The target was a probable nicotinate-nucleotide adenylyltransferase from a Planctomycetota bacterium. The site lay on a target helix and its neighbouring loops, a mix of hydrophobic and acidic surface that an 84-residue minibinder faced with its first helix. All structures and binding outcomes here were predicted by computation, not measured.

Target sequence: MKIGIFGGTFNPVHLGHLAACEAVHGTRGLDRVLLVPSGSPPHKQAEEGLIPGVERLEMVRIAVEGMDFLAPSAVEVERPGPSYMVDTLEILQERHPGDELLLIVGGDTVGELTTWYSWQRLFELSRIVAVNRPGFSPGFDAAGFPGISEEILRQCATDTVEMEEVDISSTRIRQAVAGGEDISSWVPGGVSEYIRTHGTYSA

Starting binder: MSEEERRRERQLLFQAEIAEFKARQKYEFARRKGEPLEELERFFRRILARLRRRFGHLPSYRKVRRRLRRLERRLIREFRRDQR

This is the structural model for those sequences.
Amino acid sequence: MKIGIFGGTFNPVHLGHLAACEAVHGTRGLDRVLLVPSGSPPHKQAEEGLIPGVERLEMVRIAVEGMDFLAPSAVEVERPGPSYMVDTLEILQERHPGDELLLIVGGDTVGELTTWYSWQRLFELSRIVAVNRPGFSPGFDAAGFPGISEEILRQCATDTVEMEEVDISSTRIRQAVAGGEDISSWVPGGVSEYIRTHGTYSA
Amino acid sequence: MSEEERRRERQLLFQAEIAEFKARQKYEFARRKGEPLEELERFFRRILARLRRRFGHLPSYRKVRRRLRRLERRLIREFRRDQR
Repeated sequence: MKIGIFGGTFNPVHLGHLAACEAVHGTRGLDRVLLVPSGSPPHKQAEEGLIPGVERLEMVRIAVEGMDFLAPSAVEVERPGPSYMVDTLEILQERHPGDELLLIVGGDTVGELTTWYSWQRLFELSRIVAVNRPGFSPGFDAAGFPGISEEILRQCATDTVEMEEVDISSTRIRQAVAGGEDISSWVPGGVSEYIRTHGTYSA
Repeated sequence: MSEEERRRERQLLFQAEIAEFKARQKYEFARRKGEPLEELERFFRRILARLRRRFGHLPSYRKVRRRLRRLERRLIREFRRDQR
């Protein structure tokens, strides 16, 4: 099977995340996409207002409920310590022997991949699929990725999935909630309800 | 309603939420970048055609279609207002 791996803080998950999953699923013929909320932040708080991973995972479960090709994954939330994607991919490969893993990243993240722990290993464990604006190159070139073969980089460039630009972020959503604003156009209805009934991001 | 039909109904509602989100984003970028209104109208036509092909037989289809048509009309009105 072809399994997309979509990591993120999901604080909260929003319709931009789901649109990206849908675009890659349709364009690359994936059998499934796993949404993987990050576990513990690295050495410092990476995002102000980060709520516990179990709550972020629950919102992902709600957001994808009933969709055959989408599933939440607790693989990072259930582990202690920092969340490194290389470890996540190794665990997921063990759980999905013989399946092909496709690591889904935003096009802006491609230029940051070489800062990730054991980043070269990511290309060994998965195919990397960038989601990018139409007509915009994500930058898979030899100068940016030392030690990665030109054939692999060409494949990643070809695998790039186009999606119309979105102007929404979890930060804007959290700010809107704190300001008492309606977020129903940015998140699935179930996620909006979860945030309301639990007082999430209030204050 | 059968379990298969309920599953298809959930898929329709999910796709409708994604479509509405994408339409609002398309309007926002079209307004900001000065793209022609026709691009937004073409976007809606493609979405509605796809939804009709996949889900046109489902009980909720007409309700979803009406929601998307209302959104389209609202976004067009707002786009024209912002052109002043």

Every mutation was made in the binder, on the best design so far, and judged against that design.

## Round 1: F14I and I18W

Binder Phe14 rested on the target's Leu18, Met67 and Leu70, and binder Ile18 on its Leu18 and Ala19. The pair was predicted to impair binding and was dropped. Trp18 spread over the helix and hydrogen-bonded to target Glu22, but the binder shifted, leaving Ile14 against target Glu65 and Gly66. The bulky tryptophan may have crowded the site, or isoleucine underfilled it.

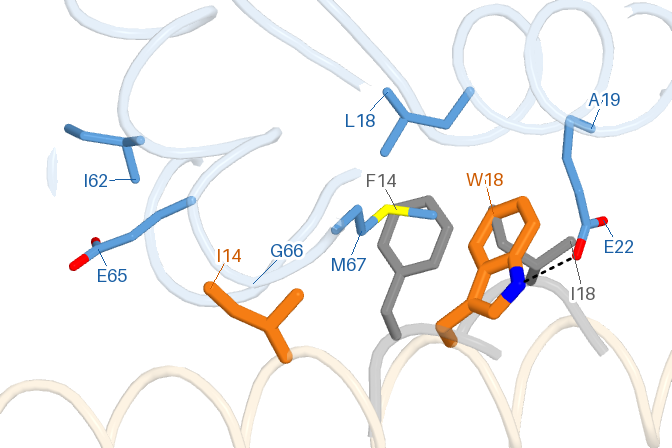
F14I and I18W near target Leu18, Glu22 and Met67, with old side chains gray, new ones orange and target residues blue. These views use one predicted model apiece and draw its polar contacts as dashes; some don't hold up in repeat predictions, and the text doesn't count them.

## Round 2: R10K

Binder Arg10 lay against target Gly66. With lysine there, predicted binding was essentially unchanged, and arginine stayed. Lys10 only grazed the target's Glu65–Met67 loop, suggesting that this edge contact mattered little.

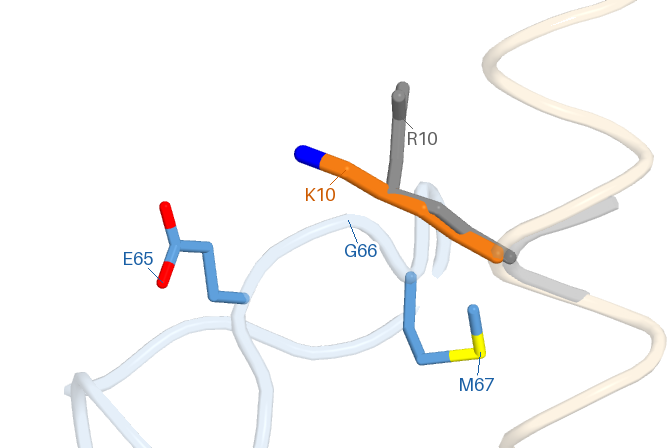
R10K beside target Glu65, Gly66 and Met67.

## Round 3: K22L and D82A

Binder Lys22 formed a salt bridge with target Glu22, while Asp82, in the binder's third helix, had no lasting target contact. The modelled interface improved, and both mutations were kept. Leu22 settled against target Ala19, and Ala82 stayed clear. Covering hydrophobic surface may have been worth more than the salt bridge, though neither mutation was tested alone.

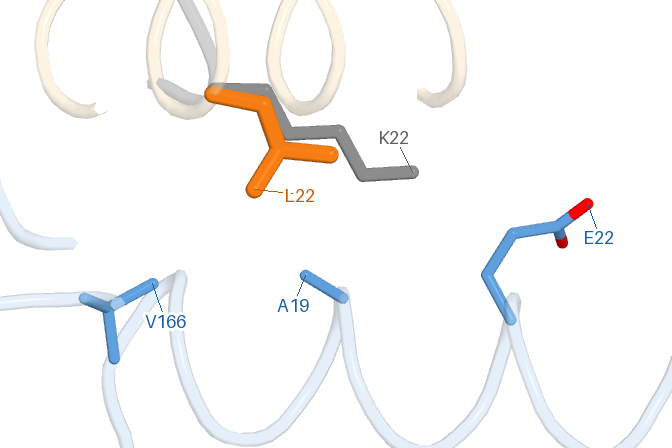
K22L with target Ala19, Glu22 and Val166.

## Round 4: Q15M and F21A

Binder Gln15 hydrogen-bonded to target Glu22, and binder Phe21 nestled among the target's Leu15, Gly16, Val166 and Ile168. By the model, this variant was far less likely to bind, and it was discarded. It could not be placed reliably on the target. Removing the ring probably emptied a hydrophobic pocket, but methionine also could not replace the glutamine's hydrogen bond.

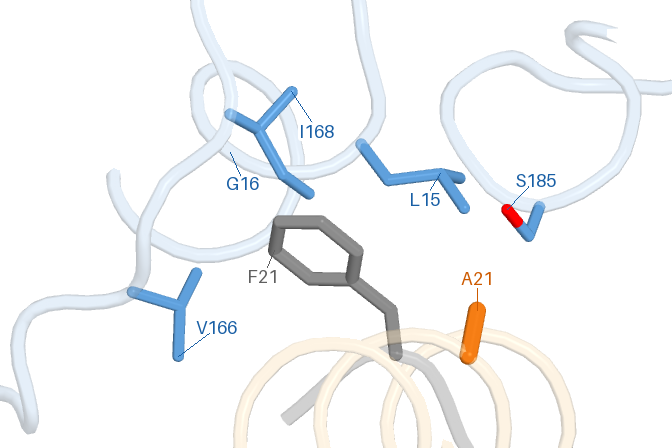
F21A with target Leu15, Gly16, Val166 and Ile168.

## Round 5: R10K and K26N

Binder Arg10 now just brushed target Gly66 and Met67, while binder Lys26 made a salt bridge with target Glu164. The mutations were expected to hurt greatly and were not kept. Lys10 skimmed Met67, and the shorter, neutral Asn26 hardly reached Glu164. Since R10K alone had been harmless on the starting design, the lost salt bridge was the likelier cause.

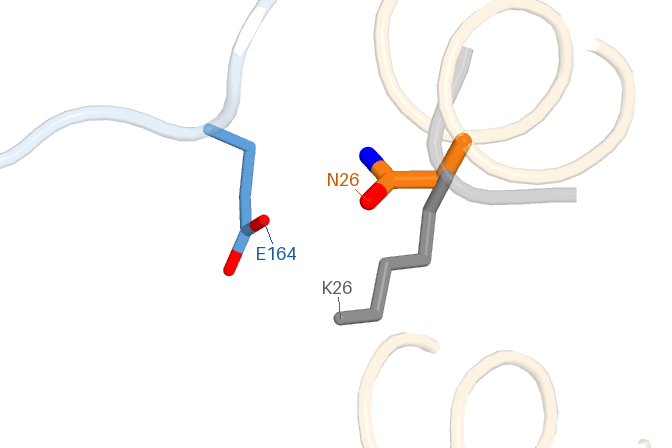
K26N beside target Glu164.

## Round 6: Q11R

Binder Gln11 leaned on target Met67. Arginine was predicted to improve binding and was carried forward. It formed a salt bridge with the target's Glu22, hydrogen-bonded to His25 and lay against Phe69. Its length and charge probably let it reach the acid that had lost its lysine partner in round 3.

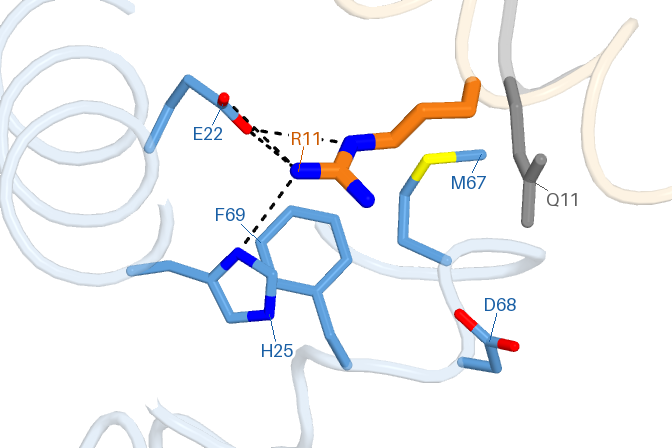
Q11R with target Glu22, His25, Met67 and Phe69.

## Round 7: K26R

Binder Lys26 was paired with target Glu164. Arginine was expected to neither help nor hurt, so lysine remained. The salt bridge survived, suggesting that either long, positive side chain would serve.

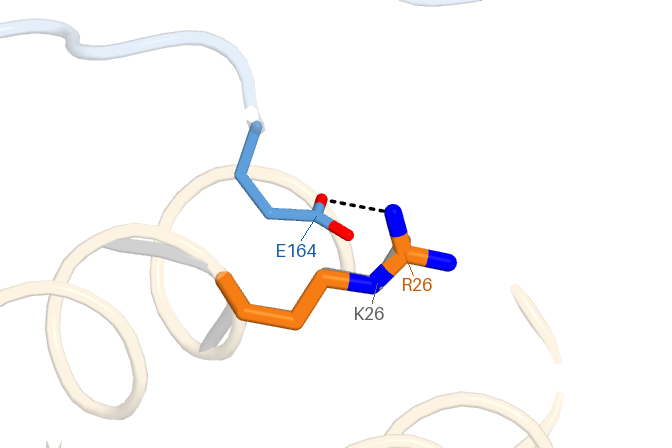
K26R beside target Glu164.

## Round 8: F29R

Binder Phe29 rested against target Glu165. With arginine, the binder was more likely to bind, by the model, and this became the best design so far. Arg29 kept that contact, hydrogen-bonded to the Glu165 backbone and made salt bridges with target Glu165 and Asp167. A positive group evidently suited this acidic loop better than a nonpolar ring.

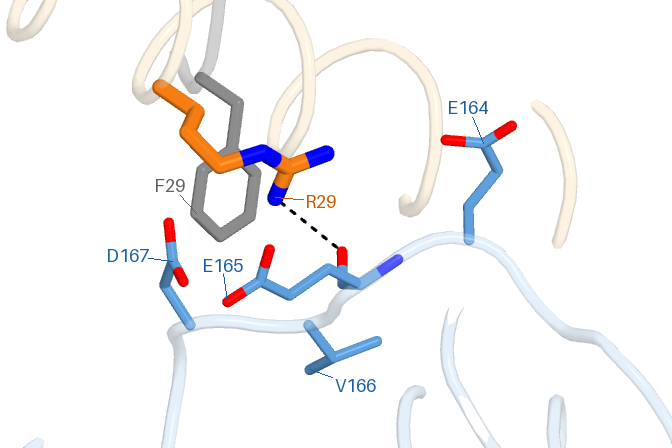
F29R along the target loop from Glu164 to Asp167.

## Round 9: S60K

Ser60, in the binder's third helix, had no persistent contact with the target. The modelled interface held steady with lysine, which was not adopted. Lys60 was also out of reach, so its charge presumably found no partner.

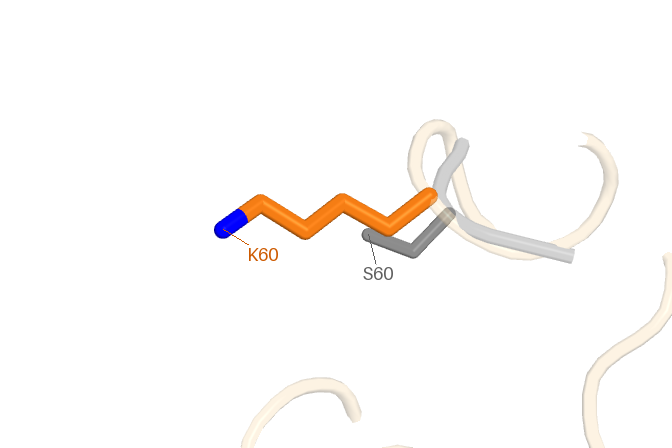
S60K, with no target residue close enough to draw.

## Round 10: R24E

Binder Arg24 lightly touched target Ser185. Reversing its charge made no real difference to predicted binding, and arginine stayed. Glu24 had no stable target contact, consistent with a peripheral position.

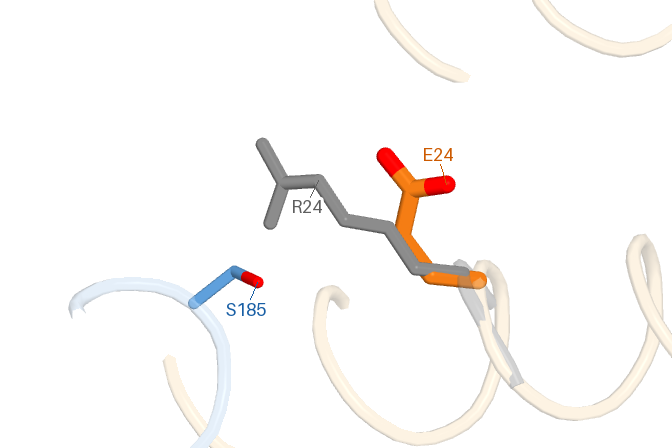
R24E near target Ser185.

## Round 11: F14H and F43L

Binder Phe14 sat among the target's Leu18, Met67, Phe69 and Leu70, and Phe43, in the binder's second helix, touched target Glu164. The modelled interface deteriorated sharply, and both phenylalanines were retained. Leu43 still met Glu164, but His14 kept only Met67 from its patch and hydrogen-bonded to the target's Glu65 backbone. Binder Arg11 also lost target His25. A polar ring probably fitted the hydrophobic patch poorly, although F43L may have contributed.

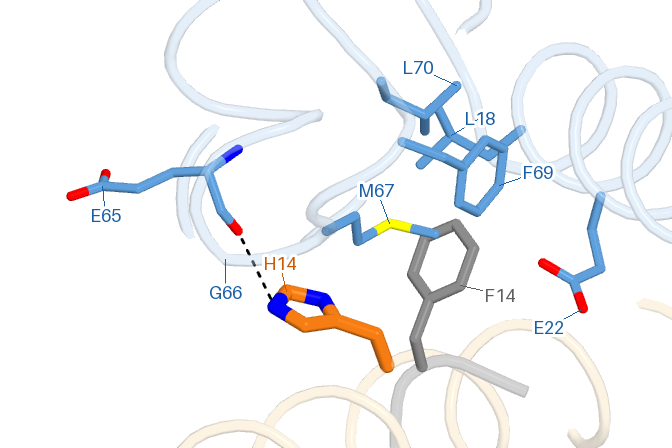
F14H with target Leu18, Glu65, Met67, Phe69 and Leu70.

## Round 12: I18F and R24Y

Binder Ile18 fitted against the target's Leu18, Ala19 and Glu22, while binder Arg24 grazed target Ser185. The pair was predicted to impair binding severely and was rejected. No trustworthy bound arrangement emerged. Position 24 had tolerated glutamate, so crowding at 18 seemed more likely, as it may have been with tryptophan, but the tyrosine could not be excluded.

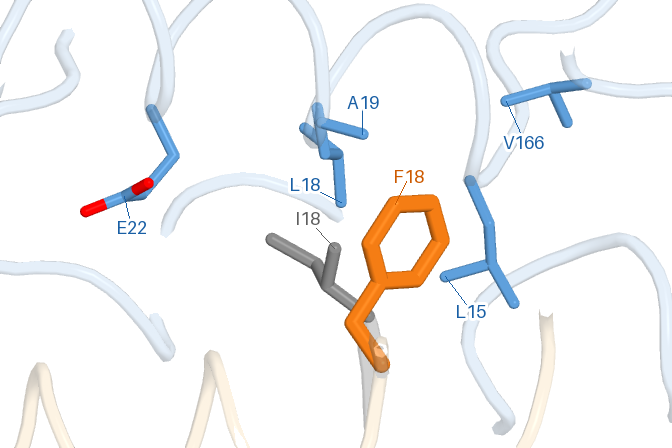
I18F with target Leu15, Leu18, Ala19 and Glu22.

## Round 13: K26R

This mutation returned, now alongside Arg29, with binder Lys26 still bridging to target Glu164. The binder was about as likely to bind as before, by the model, and lysine was kept. Arg26 held the bridge and lay against Glu164, while binder Arg29 lost its bridge to target Asp167, perhaps offsetting any gain.

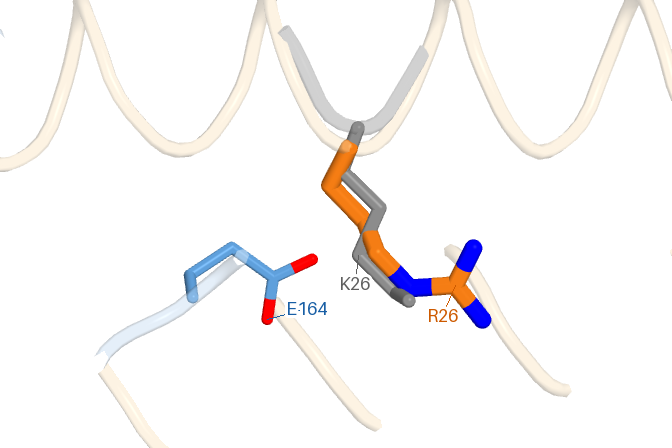
K26R next to target Glu164.

## Round 14: Q25I and R46N

Binder Gln25 hydrogen-bonded to the backbone of target Asp167 and Ile168, and Arg46, in the binder's second helix, formed a salt bridge with target Glu164. Replacing them was expected to hurt badly, and both stayed. Ile25, unable to hydrogen-bond through its side chain, only skimmed the loop, and Asn46 lost contact. Binder Arg29 and Phe43 also slipped from target Asp167 and Glu164, respectively. Either mutation could have loosened the hold on this loop.

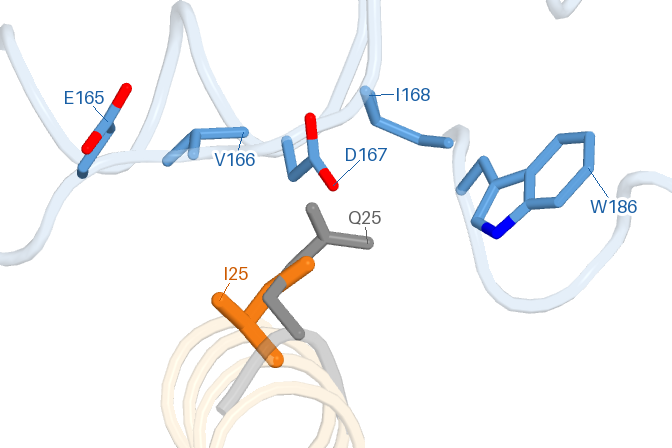
Q25I with target Glu165, Val166, Asp167 and Ile168.

## Round 15: R11N and E17D

Binder Arg11 engaged the target's Glu22, His25 and Phe69, and binder Glu17 lay against target Leu15. Shortening both made the binder less likely to bind, by the model, so neither change was kept. Asn11 fell back to target Met67, and Asp17 lost contact. This probably undid the gain of round 6, though E17D may have shared the cost.

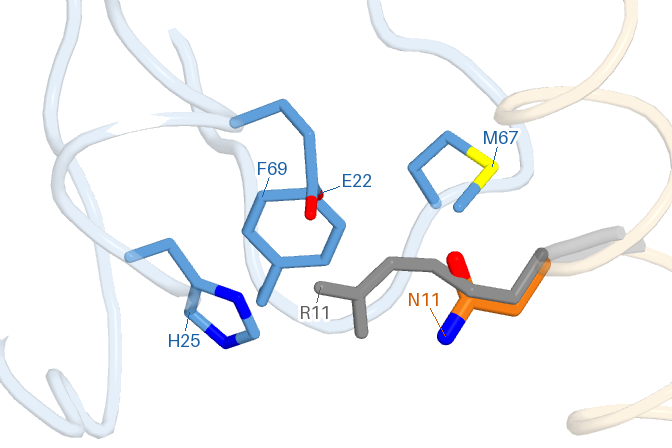
R11N with target Glu22, His25, Met67 and Phe69.

## Round 16: F21L and R29K

Binder Phe21 filled the pocket formed by the target's Leu15, Gly16, Val166, Ile168 and Trp186, and binder Arg29 held target Glu165 and Asp167. The modelled interface deteriorated greatly, and the variant was dropped. Leu21 no longer reached Gly16 or Trp186, Lys29 had no lasting contact, and binder Phe14 lost target Phe69 and Leu70. Both swaps looked conservative, but the ring's size, arginine's broader hydrogen-bonding group, or both apparently mattered.

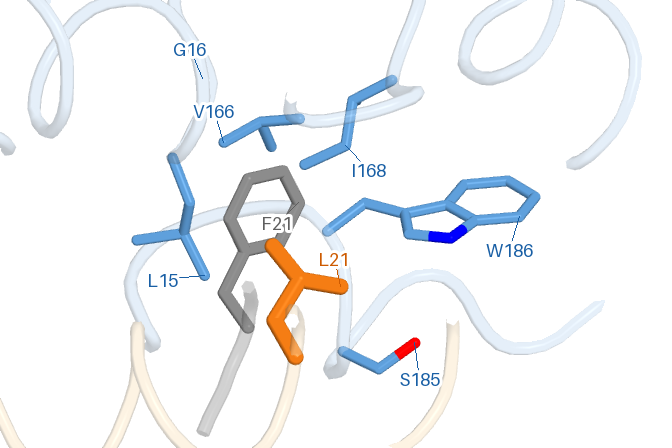
F21L with target Leu15, Gly16, Val166, Ile168 and Trp186.

## Round 17: R45Q

Arg45, in the binder's second helix, made no sustained target contact. Glutamine left predicted binding about the same and was not adopted. It too stayed off the interface, which probably explained the indifference.

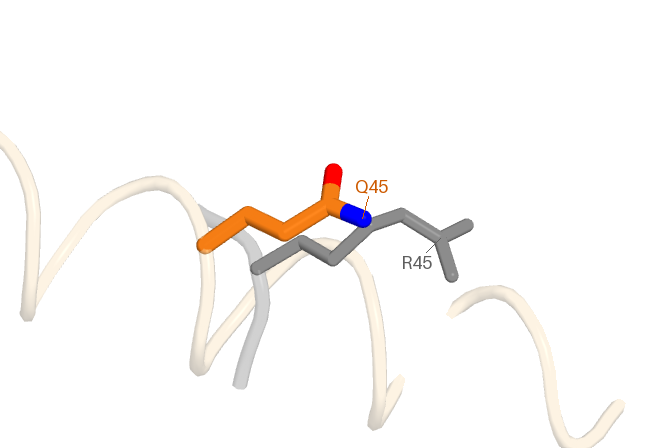
R45Q, with no target residue near enough to show.

## The overall best design

The best design came from round 8 and carried Q11R, K22L, F29R and D82A. Its interface was modelled with confidence, and it was predicted to bind far better than the starting design.

Final binder: MSEEERRRERRLLFQAEIAEFLARQKYERARRKGEPLEELERFFRRILARLRRRFGHLPSYRKVRRRLRRLERRLIREFRRAQR

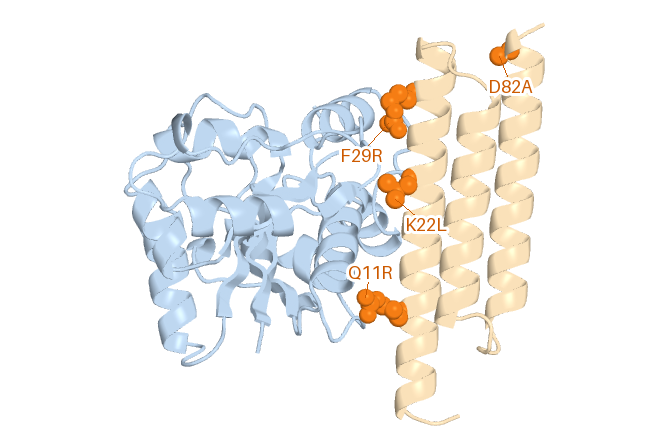
The final complex, with the target pale blue, the binder pale orange and the changed side chains as orange spheres.

## What the predictions favored

The predictions favored a hydrophobic stripe on the binder's first helix: Phe14 on the target's Leu18/Met67 patch, Phe21 in the pocket between target Leu15 and Ile168, and medium-sized Ile18 and Leu22 over target Ala19. These preferences were inferred from paired mutations.

Around that stripe, they favored long, positive side chains facing the target's acids. The clearest cases were binder Arg11 at target Glu22 and binder Arg29 at target Glu165 and Asp167, each tested alone. Lysine or arginine at binder position 26 suited target Glu164, as Arg46 appeared to, while binder Gln25 hydrogen-bonded to the loop's backbone. Binder positions 10, 24, 45 and 60 tolerated the single mutations tried.

By the model, the changes to avoid were smaller or polar replacements for Phe14 and Phe21, aromatic bulk at 18, a nonpolar residue at 25, lysine at 29, and short neutral residues at 11, 26 or 46, although each was seen only alongside another mutation.